The target is a bacterial DUF86 domain-containing protein.

Target sequence: MKDDKFFIRSVLENLDKIQKFIEGFSYAEFKKDNKTQYAVFKAFENIGEAVKNISANLRQRYKKVPWKEVAGLRDKLIHGYFGIEDKIIWKAAKKEAVVLKKLFLEIKKEEK

Starting antibody Fv, with heavy (HC) and light (LC) chains each numbered sequentially: VH: EVQLVESGGGLVKPGGSLKLSCAASGFTFSKYLMSWVRQTPEKRLEWVAMIGRDENEIYYPDSVKGRFTISRDNAKNTLYLQMSSLRSEDTAMYYCARGISGNTFDYWGQGTLVTVSA VL: DIQMTQSPASQSASLGESVTITCLASQTIDDDLAWYQQKPGKSPQLLIYAADLLADGVPSRFSGSGSGTKFSFKISSLQAEDFVSYYCQQDNKPPLTFGGGTKLEIK

Folding the sequences together gives this model.
Amino acid sequence: MKDDKFFIRSVLENLDKIQKFIEGFSYAEFKKDNKTQYAVFKAFENIGEAVKNISANLRQRYKKVPWKEVAGLRDKLIHGYFGIEDKIIWKAAKKEAVVLKKLFLEIKKEEK
Amino acid sequence: EVQLVESGGGLVKPGGSLKLSCAASGFTFSKYLMSWVRQTPEKRLEWVAMIGRDENEIYYPDSVKGRFTISRDNAKNTLYLQMSSLRSEDTAMYYCARGISGNTFDYWGQGTLVTVSA
Amino acid sequence: DIQMTQSPASQSASLGESVTITCLASQTIDDDLAWYQQKPGKSPQLLIYAADLLADGVPSRFSGSGSGTKFSFKISSLQAEDFVSYYCQQDNKPPLTFGGGTKLEIK
């Protein structure tokens, strides 16, 4: 319960970072910028870890959130032995991060 | 607040040249992809140039390729469009636009009118 | 090049009604579609990006949907200020292309 609020805020902070990291980029620029790719990937990894620590009770109250998919973000963003897939990370940052932010802002508002 | 202010439009003869400027303020200009988009007298919107955050990613449609050159001066927070070999079909309102998350434009200037007429 | 076919070119409606505008892409653009509003004498304003995400400050009566090649834009409960022009734009790849526009007129 108390720890849930901490992890919800952690998810939101990492989503804000992702949005700011790519805000003015083209995909072509993102594809060439390994530093930014790693930063975005790490932020998604942090989100997946934070979600794993959110209680089953809260997760059951917010079934609209795709909890399994969010927890597995790291695995989705890695393809095979050679590591990070830049196009998959780009699409996740461009849209999925925004969708998740809307969902978690609703949780934060309701669980005050 | 984000502001984009275009200048340099005017009346020019076919075959002529014109340089447009866009002064940016209210955001860190060097962090954003920028574009020029024009609106014809028929009200059609046409993208005409894009430049990435540095000068390594530059794109043009075939209609202006070789005639238009986009550039930026990040120290002066200014975007440019050098137009040459102008044609009557280049007559339009030219907008400066800020790109977010790729090629979606969240802020546009007020535009500067370019008229190409004999 | 990706062609965007926007329909209708014009639409009449009354205050409080709902309208839907359609854009068709000549090839898949995933969800890389934006919708803009343009008031007479003004520059375009972003309403929707990524097919269905509202830009900041945009009223919830505006909505978007679709993916791939077919996209819809809906205005619910039309207000007087909504009777202006709307454009779709694909941002999947250069050259970036716009729909032909839809002028919404009060009946």

Every structure and binding outcome here is computed, not measured by experiment.

What does HC I100->L do? This isoleucine in CDR-H3 only grazes target E23.

Result: Computed binding holds steady, and the starting design remains the current lead. L100 makes a backbone-to-backbone hydrogen bond with target G24, but the two similar hydrophobic side chains seem about equally suitable.

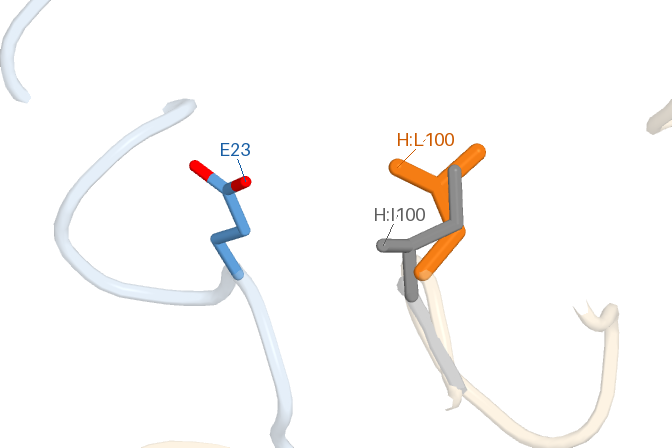
HC I100->L beside target E23, with the old side chain gray, the new one orange and target residues blue. Dashes in these pictures mark polar contacts in a single prediction; the description keeps to bonds found in a majority of the models.

How does LC D52->N fare? The aspartate, in CDR-L2, forms a salt bridge with target K95.

Result: The mutant ties with the current lead in silico and is not kept. N52 hydrogen-bonds to K95, while LC D31 loses its bridge to target K91. A neutral polar partner apparently suffices here, perhaps because D31 still offers K95 a negative charge.

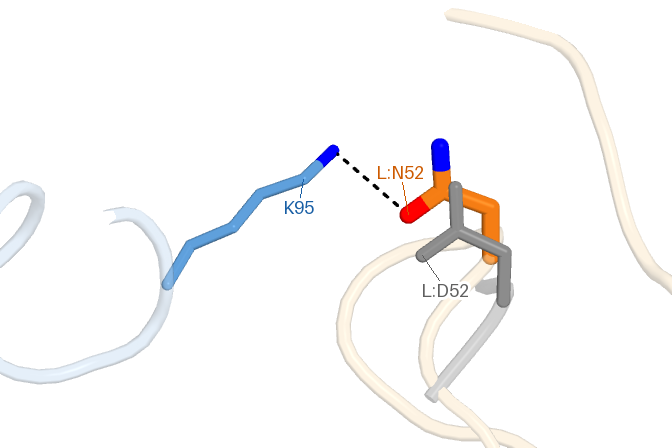
LC D52->N with target K95.

What about HC Y59->W / LC Y49->K? Y59, in CDR-H2, brushes target A28, and the framework residue Y49 brushes target V98.

Result: Computed binding goes down sharply, and no reliable pose emerges. Tryptophan adds bulk, and lysine adds positive charge near a lysine-rich surface, but neither can be blamed individually.

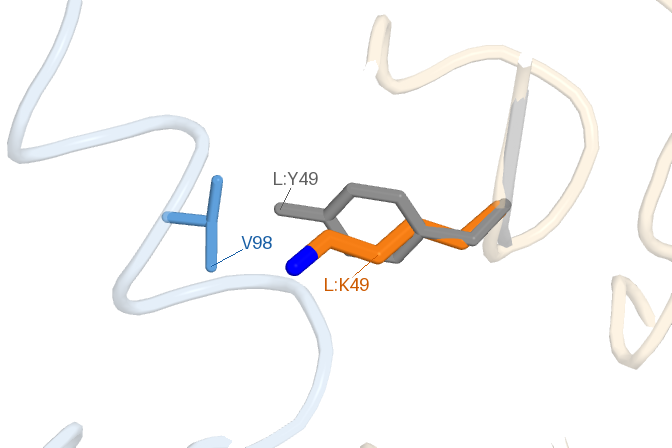
LC Y49->K overlaid on the earlier pose, with target V98.

What follows from LC D32->G? This CDR-L1 aspartate pairs with target K94.

Result: The mutant underperforms badly in silico, and the model cannot place it with confidence. Glycine removes the carboxylate and makes the backbone more flexible. With only one substitution involved, the likely lesson is that D32 anchors this loop to the target.

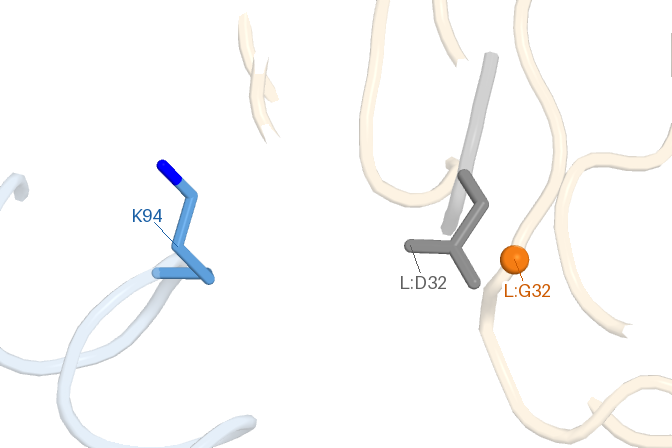
LC D32->G with target K94.

Where does HC S101->D / LC L53->Y take us? S101, in CDR-H3, lightly touches target I22, F25, W90 and K94. L53, in CDR-L2, rests against target K95 and V98.

Result: Computed binding goes down steeply, leaving no trustworthy pose. Aspartate may be unwelcome among hydrophobic residues and near target E23, or tyrosine may fit poorly where leucine sat. The starting design stays in front.

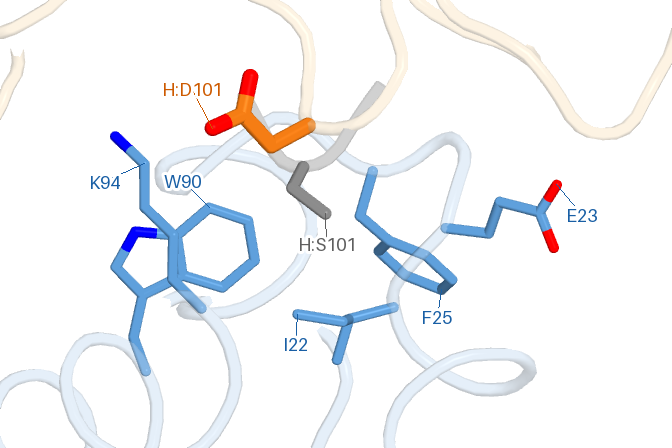
HC S101->D overlaid on the earlier pose, with target I22, E23, F25, W90 and K94.

What happens with LC A50->D / LC L53->Q? In CDR-L2, A50 lies against target K95 and hydrogen-bonds to it through the backbone, while L53 covers K95 and V98.

Result: In silico, this mutant underperforms by a wide margin, and its placement is uncertain. An acid near lysine sounds attractive, but both substitutions put polar groups where nonpolar ones packed, which may be the cost. L53 has now been replaced in two such mutants, though never alone.

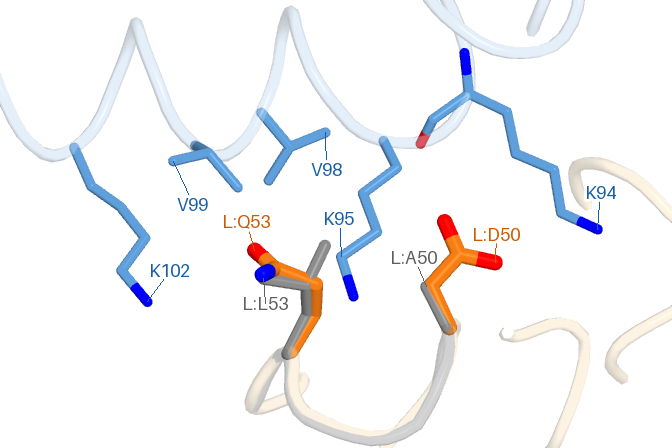
LC A50->D / LC L53->Q overlaid on the earlier pose, with target K94, K95, V98, V99 and K102.

How about HC L33->A / HC S101->R? L33, in CDR-H1, leans on target S26 and shares a backbone hydrogen bond with target G24. S101 has only its faint contacts around target I22 and F25.

Result: Computed binding goes up, and this mutant becomes the current lead. A33 gives up S26 but keeps the G24 bond, which needs no side chain. R101 packs against target Q19, I22 and E23 and bonds to E23 backbone to backbone, while LC D31 lets go of target K91. Arginine's long reach plausibly helps, although the two substitutions share the credit.

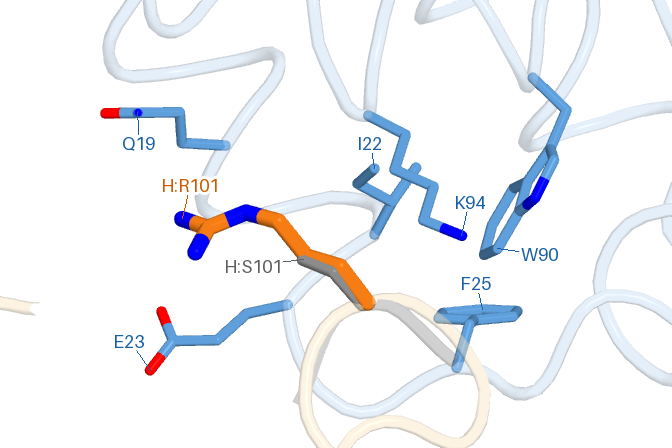
HC S101->R with target Q19, I22, E23, F25, W90 and K94.

What is the effect of LC D31->L / LC D32->E? In the current lead, D31 forms a salt bridge with target K95, and D32 bridges both target K91 and K94.

Result: The mutant underperforms in silico. L31 still packs against K95 but cannot pair with its charge, and E32 only skims its two lysines. Losing these bridges probably explains the drop, and the longer acid does not reproduce aspartate's contacts in this mutant.

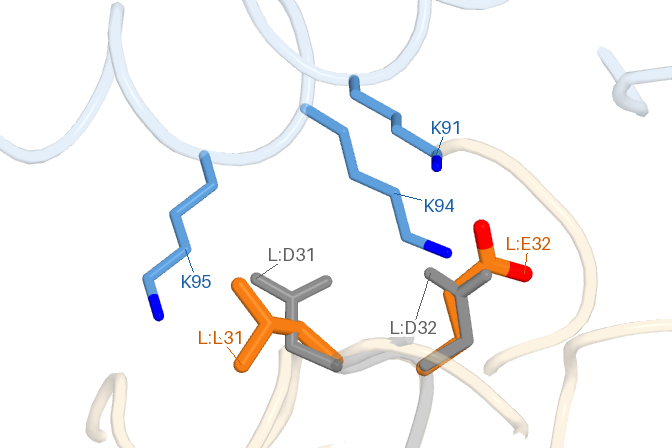
LC D31->L / LC D32->E with target K91, K94 and K95.

What does HC I100->P bring? In the current lead, this isoleucine sits against target E23.

Result: Computed binding goes down a long way. P100 makes a backbone bond with target G24, as leucine did, but neighboring HC R101 loses its packing on target Q19 and E23 and its backbone bond to E23. Proline's rigid ring probably bends CDR-H3 in a way leucine does not.

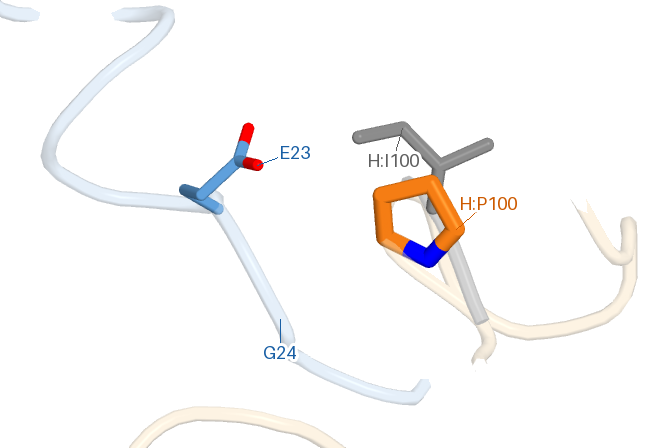
HC I100->P with target E23 and G24.

How does LC Y49->R compare? The framework tyrosine has just a glancing contact with target V98.

Result: Computed binding is essentially unchanged, so the tyrosine stays. R49 hydrogen-bonds to the backbone of target K94 and HC R101 to that of target Q19, but LC D32 loses its bridge to target K91. These changes may cancel. Positive charge is tolerated here, so it is a doubtful explanation for the earlier lysine mutant.

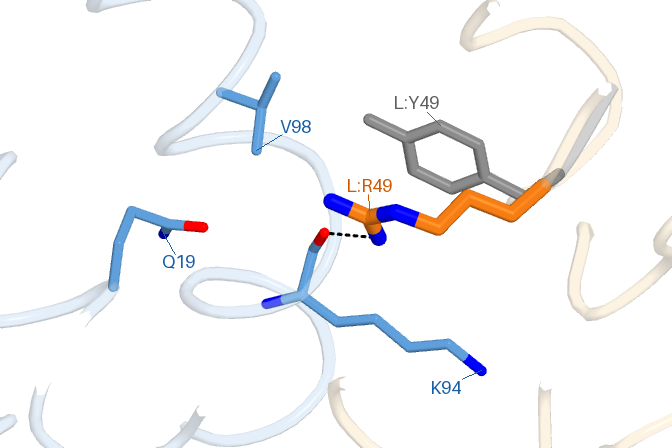
LC Y49->R with target Q19, K94 and V98.

What comes of HC R53->K / LC D91->E? R53, in CDR-H2, packs against target F25 and E29, with a backbone hydrogen bond to E29. D91, in CDR-L3, pairs with target K94.

Result: Although both charges are conserved, the mutant underperforms in silico. K53 and E91 keep the same contacts, and LC D31 even regains its bridge to target K91. The contacts do not explain this loss.

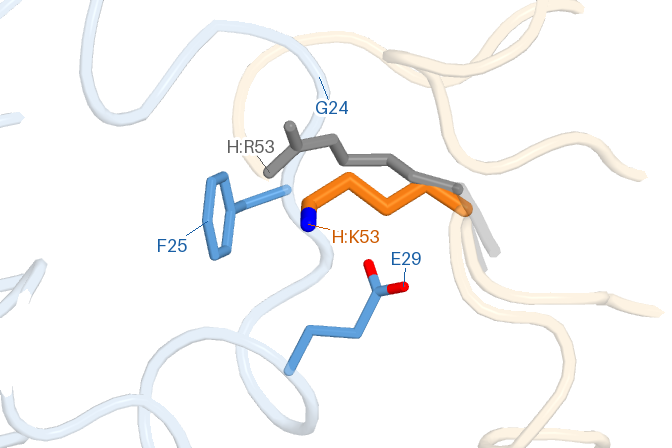
HC R53->K with target G24, F25 and E29.

What should we expect from HC E57->R / HC Y59->E? In CDR-H2, E57 lies against target A28, E29 and K32, forming a salt bridge with K32. Y59 now packs against A28.

Result: The mutant performs on a par with the current lead in silico and is set aside. R57 keeps the packing but puts a positive charge near K32, and E59 has no lasting contact. This edge of the interface seems forgiving, unless the substitutions offset each other.

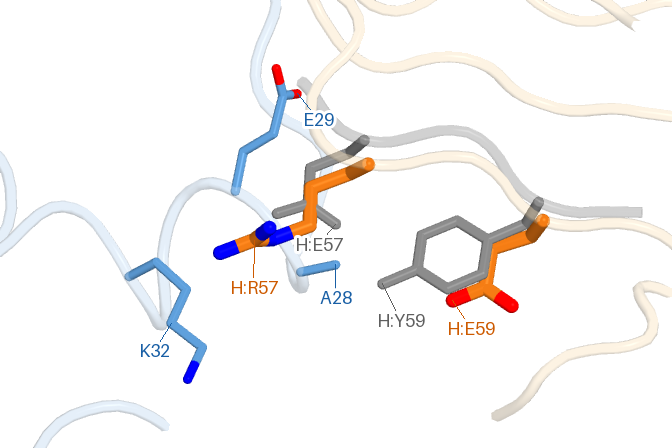
HC E57->R / HC Y59->E with target A28, E29 and K32.

What does HC Y32->R change? The CDR-H1 tyrosine hydrogen-bonds to target E23 and packs against both E23 and G24.

Result: Computed binding goes down heavily. R32 gains a salt bridge with E23, but the ring's packing disappears, HC I100 loses contact with E23, and HC R101 leaves target Q19. The tyrosine probably organizes this corner in a way that a flexible charged side chain cannot.

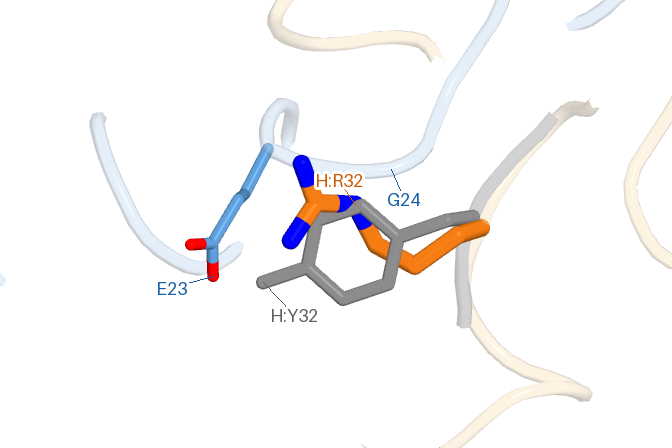
HC Y32->R with target E23 and G24.

How does HC R53->A / LC N92->S turn out? R53 lies across target F25 and E29, while N92, in CDR-L3, makes only slight contact with target K91.

Result: Against the current lead, it underperforms in silico. A53 keeps the backbone bond to E29 but loses the packing, and S92 has no consistent partner. The missing arginine is the likelier cause, though neither substitution is tested alone.

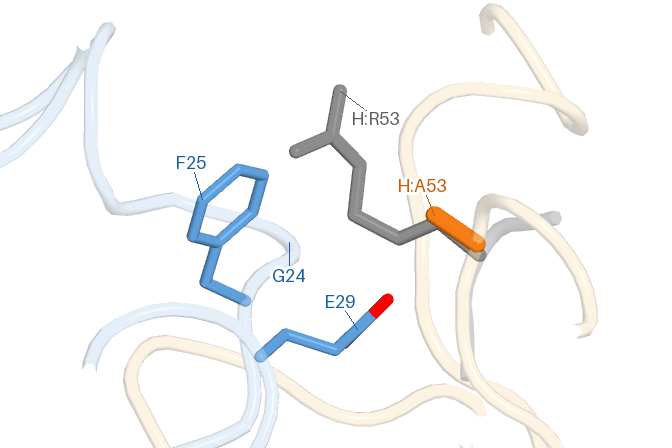
HC R53->A with target G24, F25 and E29.

Where does HC A33->Y leave us? The alanine's only contact is its backbone bond with target G24.

Result: Computed binding goes down. Y33 keeps that bond and adds packing against target F25 and S26, and LC D31 now packs against target K95. More contact does not help here. Since the current lead arose with leucine trimmed to alanine, a small residue may let the loop sit more comfortably.

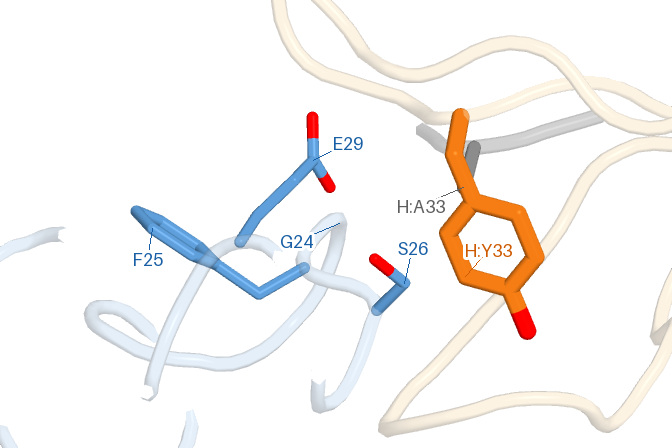
HC A33->Y with target G24, F25, S26 and E29.

What about LC P94->Y? This CDR-L3 proline makes no sustained contact with the target.

Result: The mutant outperforms the current lead in silico and takes its place. Y94 reaches target S26 and A28, though only lightly. Its ring may fill space at the rim, or removing proline may relax the loop.

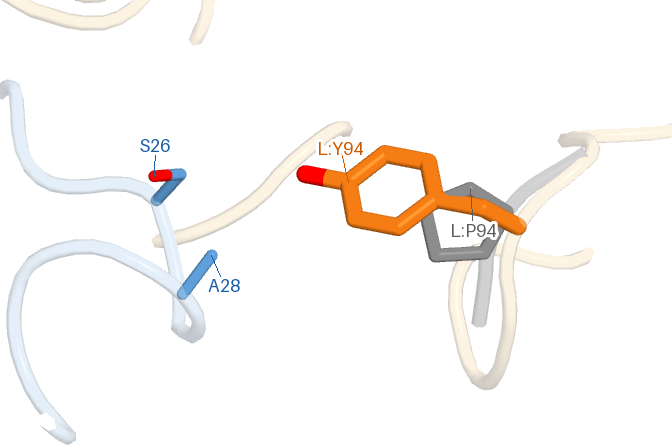
LC P94->Y with target S26 and A28.

And what does LC Y94->T do? The tyrosine just brushes target S26 and A28.

Result: With threonine, computed binding goes down, so Y94 stays. T94, like proline, makes no stable contact. This suggests that the ring's reach matters, beyond simply removing proline or supplying a hydroxyl.

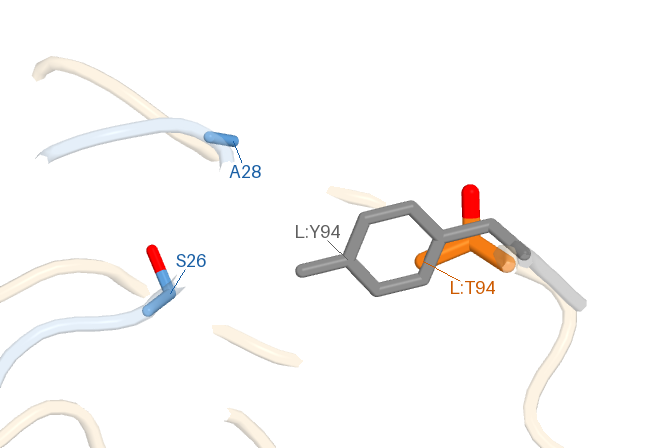
LC Y94->T with target S26 and A28.

The best design overall carries HC L33->A / HC S101->R / LC P94->Y. It far outperforms the start in silico, with a confidently predicted interface.

Final sequence: VH: EVQLVESGGGLVKPGGSLKLSCAASGFTFSKYAMSWVRQTPEKRLEWVAMIGRDENEIYYPDSVKGRFTISRDNAKNTLYLQMSSLRSEDTAMYYCARGIRGNTFDYWGQGTLVTVSA VL: DIQMTQSPASQSASLGESVTITCLASQTIDDDLAWYQQKPGKSPQLLIYAADLLADGVPSRFSGSGSGTKFSFKISSLQAEDFVSYYCQQDNKYPLTFGGGTKLEIK

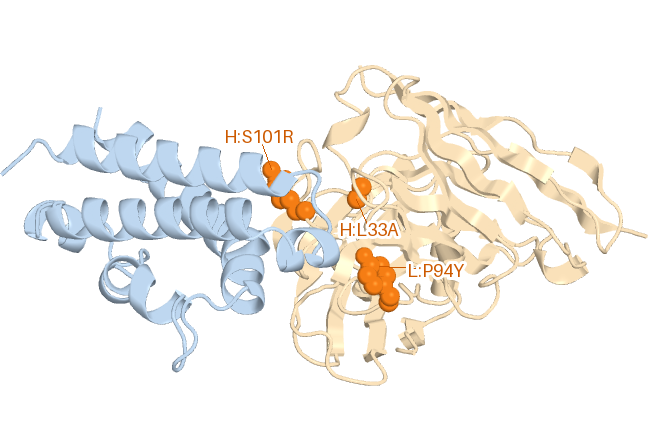
The final complex, with the target pale blue, the binder pale orange and side chains that differ from the start as orange spheres.

So what does this target want from a binder? Along target I22 to E29, the predictions favor backbone hydrogen bonds and well-fitted packing. HC R101, A33 and G102 bond to the backbones of target E23, G24 and F25, respectively. The preferred side chains are tyrosine at HC 32, a small residue at HC 33, an aliphatic one at HC 100 and, on evidence from paired substitutions, arginine at HC 53 and 101. At the rim, LC 94 does best with tyrosine.

Facing target K91, K94 and K95, the predictions favor the aspartates at LC 30, 31, 32 and 91, with the clearest evidence for D32. Nonpolar LC A50 and L53 appear worth keeping against target K95 and V98, while LC 49, LC 52 and HC 57 seem more tolerant.

The predictions argue against proline at HC 100, glycine at LC 32, a bulky ring at HC 33, and trading the packing of HC Y32 for a salt bridge. Even substitutions that conserve charge can lower computed binding.